# Nanobody substitutions at a helical surface of a putative glutaredoxin

A binder at this site must cover exposed proline, isoleucine and phenylalanine side chains while accommodating the lysine and arginines beside them. Burying nonpolar surface is generally favorable, whereas burying a charge without a partner is costly. The target is a putative glutaredoxin from Actinomycetes, and the binder is a nanobody (VHH). All structures and changes in binding described here come from computation, and none has been measured.

Target sequence: MTKPLPASDEVVLYWRPGCPFCIKLRTQLRFSRLRYTEVNIWKSPDAAAYVRSVADGNETVPTVNVAGHPLVNPSRQELLAAVREHAPQALR

Starting nanobody: EVQLVESGGGLVQPGRSLTLSCAASGFTSRIWFGGWYRQAPGKQRELVAAIVDDEPNYADSVKGRFTISRDNAKNSIYLQMNSLRPEDTALYYCAAFPLFSLGPYWGQGTQVTVSS

Co-folded model of the target and the binder:
């Protein structure tokens, strides 16, 4: 199946410029203790392909990979819950 | 032309309060994102408070002391800064944009100095 893109961090947020839901989530996460990597899918064809593979063929963003578990358009609460479950070391 | 104008900075003693204002003009719709950043000498610019949609968010260093708010009728955002400390000394910038904008617009900054 489609493998996650590079995982120096266990949590990877896929976004695009101008996306309001991306802006909202990224702003909320700036104030959290979550350690994560951001990937602009407009600058990475592989990242866009990954998102399509987990979002029913669409480039739906924000999409977050949490230690191999994809979340499509999650709320902050949904994302942090998944991190506590699957990648708790990403919380500081 | 889109323009953000900050005001309300100044020199104050520790423990006092200031209110910063940021008035936006030239927006085609209401402010959707509003944020206050600050930069102290020798440090990176940091986001200290933001209101996105209707949800306020605060950095830990200012939580409980600073309050961000938005007045859609005046196209303005505000930062109420209480219990000011010397470490709050910085140049404060507002950033704001309406929904579906290509990016934030920035003000020129207003200096806040907290000193005895």
């Amino acid at each position: 199946m489609t493998k996650p893109l590079p995982a120096s961090d266990e949590v990877v947020l896929y976004w695009r410029p101008g996306c309001p839901f991306c802006i909202k989530l990224r702003t909320q996460l700036r104030f959290s203790r979550l350690r994560y990597t951001e990937v602009n899918i407009w600058k990475s064809p592989d990242a866009a392909a990954y998102v399509r593979s987990v979002a029913d063929g669409n480039e739906t963003v924000p999409t977050v990979n949490v230690a191999g578990h994809p979340l499509v358009n999650p709320s902050r609460q949904e994302l942090l819950a998944a991190v506590r479950e699957h990648a708790p070391q990403a919380l500081r | 032309e889109v323009q953000l104008v900050e005001s309300g900075g100044g020199l104050v003693q520790p423990g006092r309060s200031l209110t910063l204002s940021c008035a936006a003009s030239g927006f085609t719709s209401r402010i959707w994102f509003g944020g206050w950043y600050r930069q102290a000498p020798g440090k990176q610019r940091e986001l200290v408070a933001a209101i996105v949609d209707d949800e306020p968010n605060y950095a830990d260093s200012v939580k409980g002391r600073f309050t961000i708010s938005r007045d859609n009728a005046k196209n303005s955002i505000y930062l109420q800064m209480n219990s000011l400390r010397p470490e709050d000394t910085a140049l404060y910038y507002c950033a704001a944009f309406p929904l579906f904008s290509l990016g934030p617009y920035w003000g020129q900054g207003t200096q806040v100095t907290v000193s005895s």

Residues are numbered sequentially along each chain, without an antibody numbering scheme. Each step modifies the working design, meaning the best variant so far, and is compared with it.

## CDR3 and the CDR2 flank

Step 1 makes F97Y in CDR3, where the phenylalanine rests against target I23. Predicted binding is much stronger, and the variant becomes the working design. Y97 still meets I23, while binder W32 gains a hydrogen bond to the target P20 backbone, binder F33 reaches I23, and binder N57 hydrogen-bonds to target R76. The added hydroxyl has no evident partner, so it may act by adjusting how the nanobody sits.

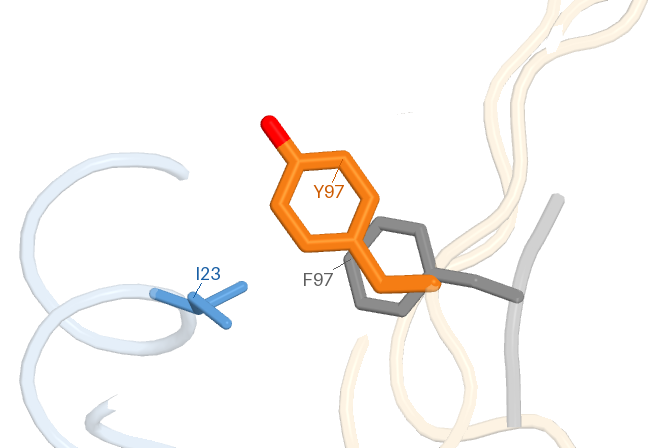
F97Y beside target I23, with the old side chain in gray, the new one in orange and target residues in blue. Throughout, dashed lines are the polar contacts of just the one model drawn; the discussion ignores those that don't recur across predictions.

Step 2 introduces L102Y at a CDR3 leucine that touches target P17. The substitution is predicted to be neutral and is not kept. Tyrosine spreads across target P17, G18 and W42, but the wider coverage brings no evident benefit.

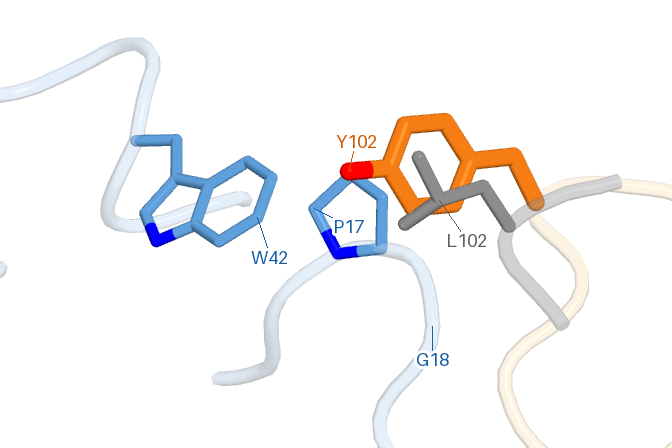
L102Y with target P17, G18 and W42.

In step 3, N57Q lengthens a CDR2 side chain that contacts target F31 and hydrogen-bonds to target R76. Predicted affinity is essentially unchanged, so N57 stays. Glutamine preserves both interactions and also reaches target Q28, suggesting that either amide suits the position.

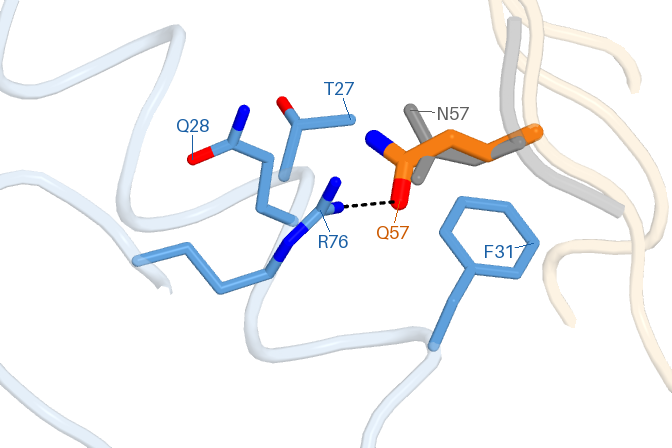
N57Q with target T27, Q28, F31 and R76.

Step 4 tests F100L, replacing a CDR3 ring that lies against target P20. Predicted binding is weaker, and F100 is retained. Leucine still touches P20, although binder N57 loses its hydrogen bond to target R76. These contacts alone do not clearly explain the decline.

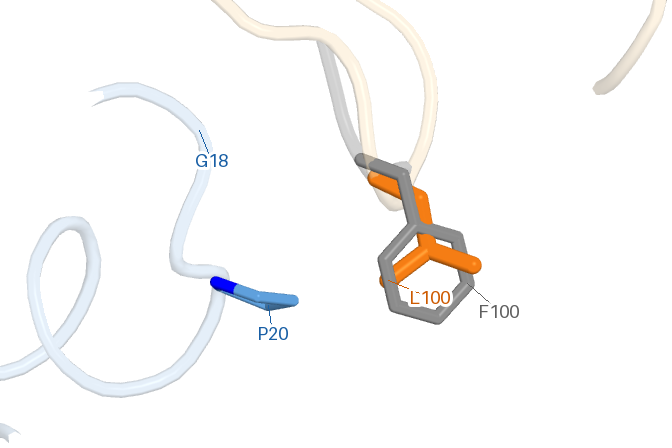
F100L with target G18 and P20.

Step 5 returns to the binder leucine beside target P17 with L102R. Predicted affinity falls, and the substitution is dropped. Arginine contacts target P17 and W42. Since uncharged tyrosine is tolerated here, the likely cost is a positive charge placed against nonpolar rings.

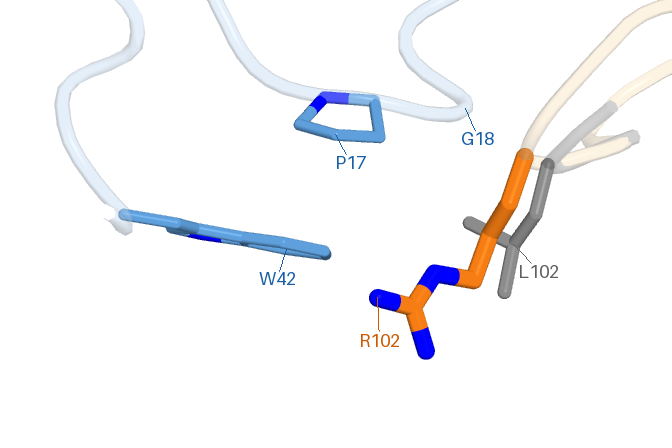
L102R with target P17, G18 and W42.

## The loops facing the target helix

Step 6 makes W32D in CDR1. The tryptophan covers target P20 and I23 and hydrogen-bonds to the P20 backbone. The variant is expected to be a much weaker binder and is set aside. No reliable bound arrangement emerges for it, plausibly because aspartate offers neither the broad nonpolar face of the indole nor its hydrogen-bond donor.

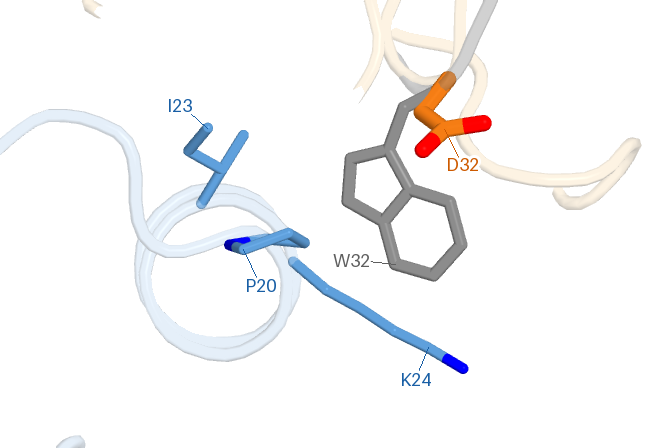
W32D with target P20, I23 and K24.

In step 7, A50L enlarges a CDR2 residue that sits against target F31. This is predicted to be strongly deleterious, so alanine remains. The complex cannot be modelled with confidence, but leucine probably crowds the space that the F31 ring occupies.

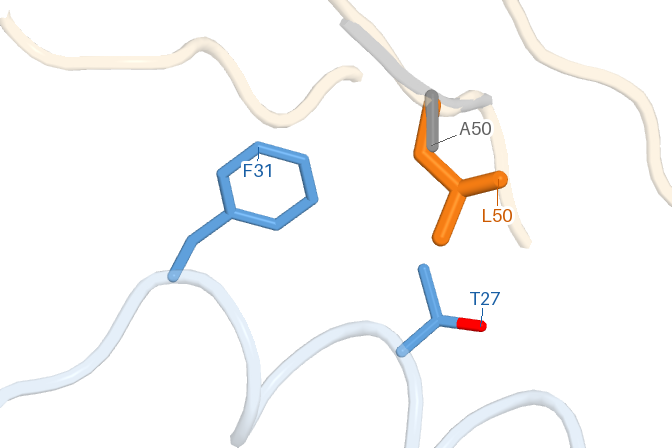
A50L with target T27 and F31, the variant superimposed on the earlier design's pose.

Step 8 introduces F33Q in CDR1, where the ring contacts target I23 and T27. Predicted affinity falls sharply, and F33 is kept. The placement of the variant is uncertain, so no new contacts can be assigned. A flexible polar amide is presumably a poor replacement for a ring over this part of the helix.

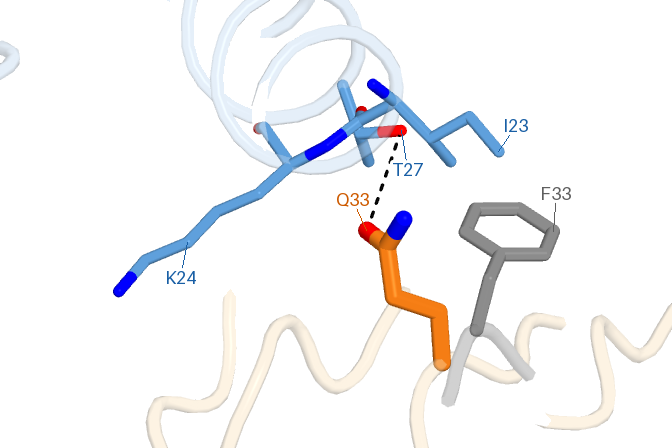
F33Q with target I23, K24 and T27.

Step 9 combines N57T/Y58A in CDR2. N57 engages target F31 and R76, whereas Y58 only grazes F31. The pair is predicted to weaken binding greatly and is not adopted. T57 keeps the F31 contact but lacks the hydrogen bond to R76, and A58 remains peripheral. Binder E55 shifts its salt bridge from target R76 to K24, while binder W32 and D53 lose their packing against target I23 and K24, respectively. This suggests a wider rearrangement, which cannot be assigned to either substitution alone.

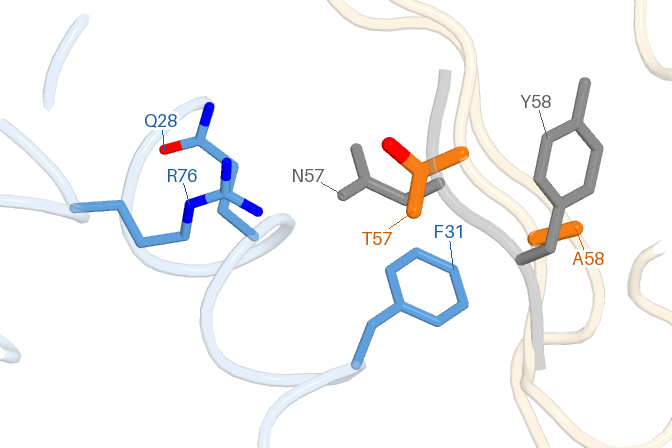
N57T/Y58A with target Q28, F31 and R76.

Step 10, W32F/F100G, alters binder rings that both meet target P20, with W32 also touching target I23. Predicted binding is weaker, and the working design is unchanged. F32 still covers P20 and I23 but cannot donate the backbone hydrogen bond. G100 makes no persistent contact, and the bond from binder N57 to target R76 disappears. This step does not separate the effects of the two substitutions.

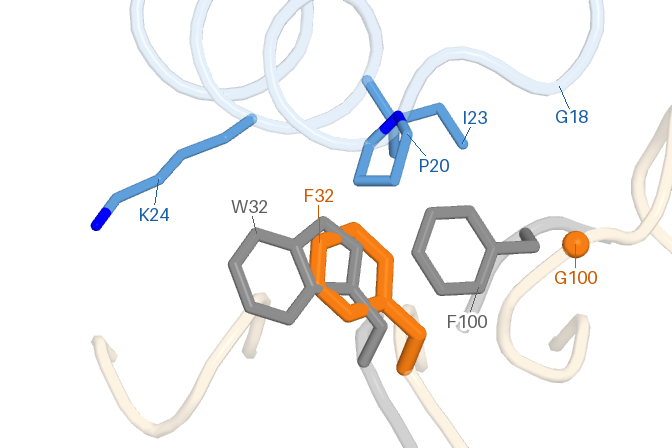
W32F/F100G with target G18, P20, I23 and K24.

Step 11 makes P56T at a CDR2 position with no sustained target contact. Predicted affinity rises, and T56 joins Y97 in the working design. Threonine also stays clear of the target, so contacts do not explain the gain. Removing the backbone constraint of proline may let the neighboring binder residues E55 and N57 settle more favorably.

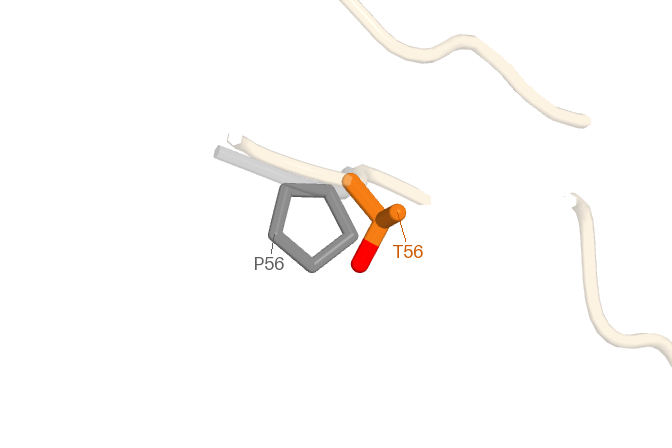
P56T, with no target residue near enough to be drawn.

In step 12, F33V/F100S replaces the binder ring over target I23 and T27 and the one beside target P20. The result is expected to be a much weaker binder and is discarded. V33 still reaches I23 and T27, but S100 only brushes target G18 and P20. Binder D53, E55 and L102 lose packing with target K24, Q28 and W42, respectively. The combined loss of bulk may loosen the whole interface.

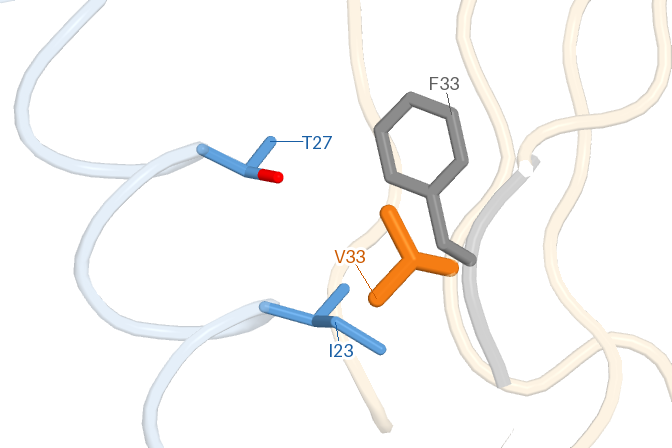
F33V, from the F33V/F100S pair, with target I23 and T27.

## The interface margins and adjoining aromatic positions

Step 13 tests S101A in CDR3, where serine makes only glancing contact with target G18 and I23. Predicted binding is about the same, and serine stays. Alanine is equally peripheral, which suggests that the hydroxyl contributes little.

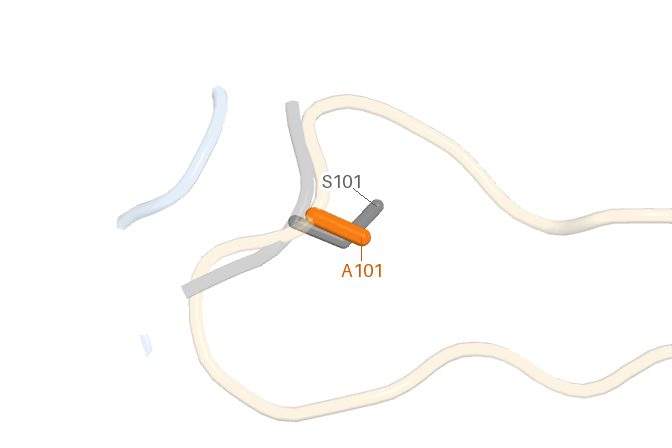
S101A, with no target residue within drawing distance.

Step 14, A59G, removes a CDR2 methyl group at the edge of target F31. The substitution is predicted to be deleterious and is not carried forward. Glycine remains marginal to F31, but binder W32 loses its hydrogen bond to the target P20 backbone. Added backbone flexibility may disturb the seating of the nanobody.

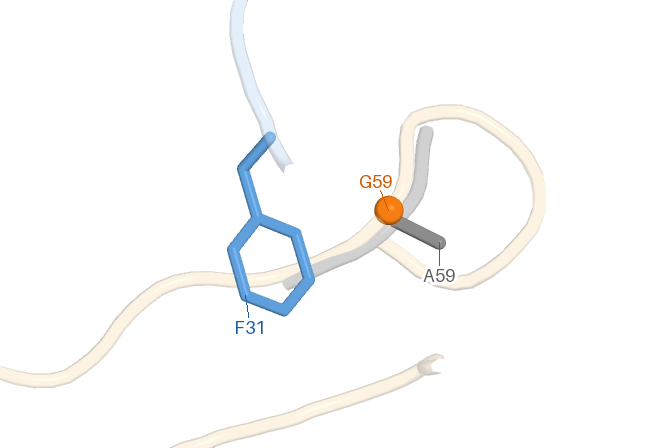
A59G with target F31.

Step 15 introduces Y97H/S101Q in CDR3. Y97 lies against target I23, and S101 skims target G18 and I23. The pair is predicted to strengthen binding, and both substitutions enter the working design alongside T56. H97 keeps the I23 contact, Q101 lightly touches only G18, and binder L102 loses contact with target W42. The contacts offer no clear explanation, and neither substitution can be credited separately.

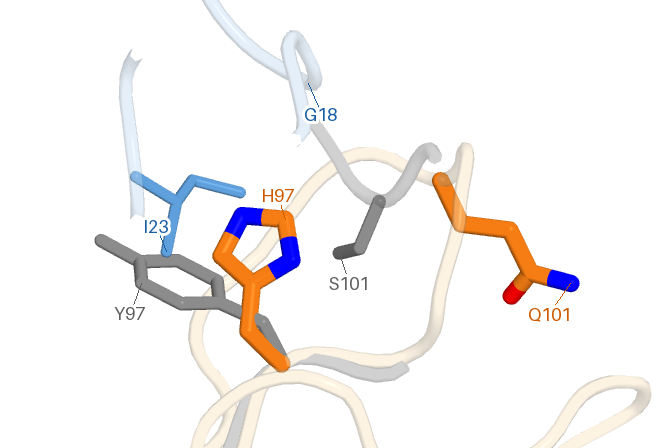
Y97H/S101Q with target G18 and I23, the previous binder superimposed on the new pose.

In step 16, A59L enlarges the binder alanine bordering target F31. Predicted affinity holds about level, so A59 is retained. Leucine makes similarly faint contact with F31, while binder L102 regains target W42 and binder V52 loses target I23. Together with A59G, this suggests that avoiding glycine matters more here than side-chain size.

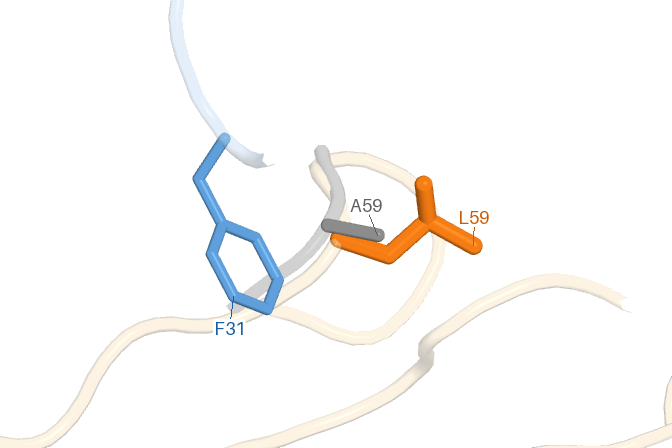
A59L with target F31.

Step 17 makes F33T/H97Y. Both binder residues contact target I23, and F33 also meets target T27. Predicted binding is much weaker, and the pair is rejected. No dependable model of the complex results. Tyrosine at 97 is accommodated in earlier designs, so loss of the F33 ring is the likelier cause, although this step does not isolate it.

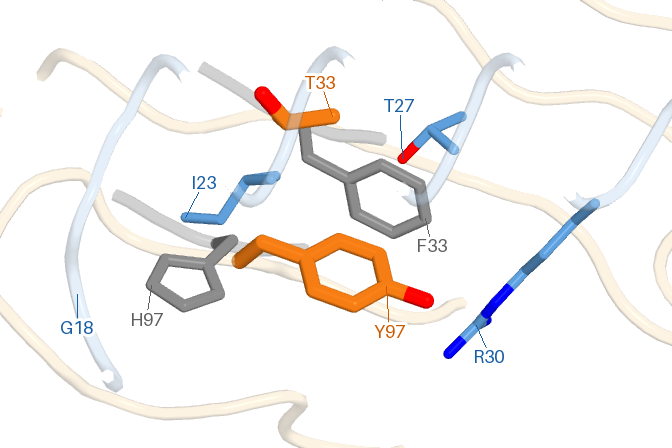
F33T/H97Y with target G18, I23, T27 and R30, the variant superimposed on the earlier design's pose.

Step 18 applies F100G alone, removing the CDR3 ring beside target P20. The substitution is predicted to be neutral, and F100 stays. Glycine has no lasting target contact, binder N57 loses its bond to target R76, and binder L102 picks up target W42. Both the ring and that bond therefore appear dispensable in this design. This points tentatively to W32F and F33V as the costly changes in steps 10 and 12, though those steps start from different working designs.

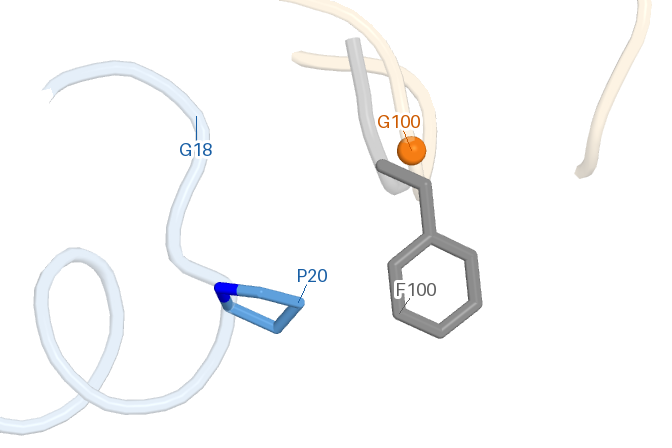
F100G with target G18 and P20.

Step 19 tests W32V at the CDR1 tryptophan that covers target P20 and I23 and bonds to the P20 backbone. Predicted affinity falls steeply, and W32 is kept. Valine scarcely reaches P20, binder F100 loses contact with it, and binder N57 no longer bonds to target R76. Nonpolar character alone seems insufficient, and the size and donor group of the indole probably both matter.

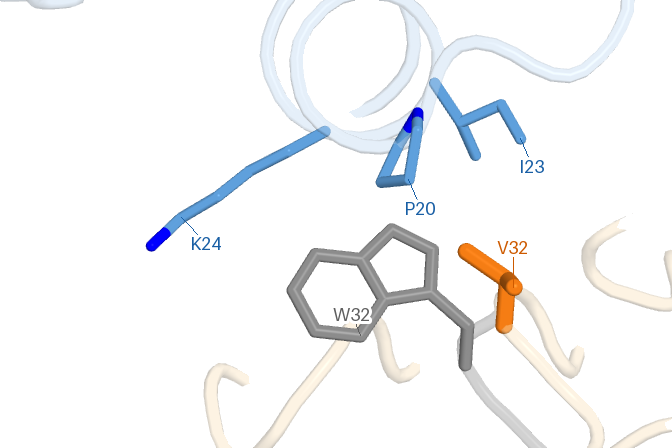
W32V with target P20, I23 and K24.

## The interface as a whole

The best design overall comes from step 15 and carries P56T/F97H/S101Q relative to the start. Its predicted binding is much stronger than that of the starting nanobody, and its interface is modelled with confidence.

Final nanobody: EVQLVESGGGLVQPGRSLTLSCAASGFTSRIWFGGWYRQAPGKQRELVAAIVDDETNYADSVKGRFTISRDNAKNSIYLQMNSLRPEDTALYYCAAHPLFQLGPYWGQGTQVTVSS

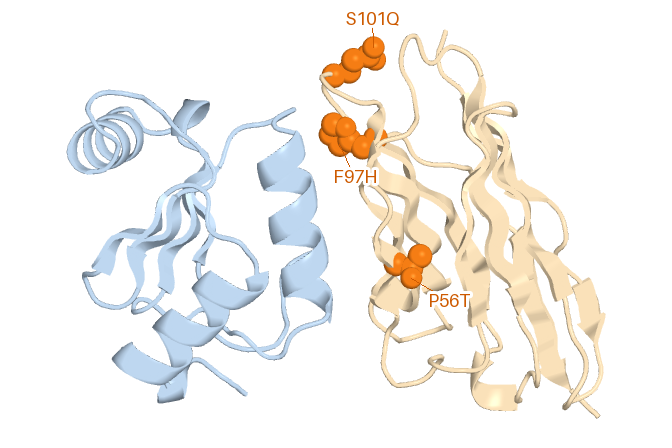
The final complex, with the target in pale blue, the binder in pale orange and side chains that differ from the start as orange spheres.

The predictions favor aromatic coverage of target P20, I23 and T27. On the binder, this means tryptophan at 32, with its hydrogen bond to the target backbone, and phenylalanine at 33. Position 97 favors a ring with a polar group, either tyrosine or, better still, histidine paired with Q101. Target F31 is met by binder L47, a small residue at 50 and an amide at 57. Around these patches, binder D53, E55 and D60 form modelled salt bridges with target K24, R76 and R33, respectively, and binder Y37 hydrogen-bonds to target R30, although no step tests these pairings directly.

The predictions disfavor shrinking the CDR1 rings, adding bulk at 50, placing glycine at 59 or arginine at 102, and trimming 57 and 58 together. Position 100 is less clear, with leucine costly in one design and glycine tolerated in another. Extra peripheral contacts bring no predicted gain by themselves, whereas threonine is favored over proline at 56 despite making no persistent contact with the target.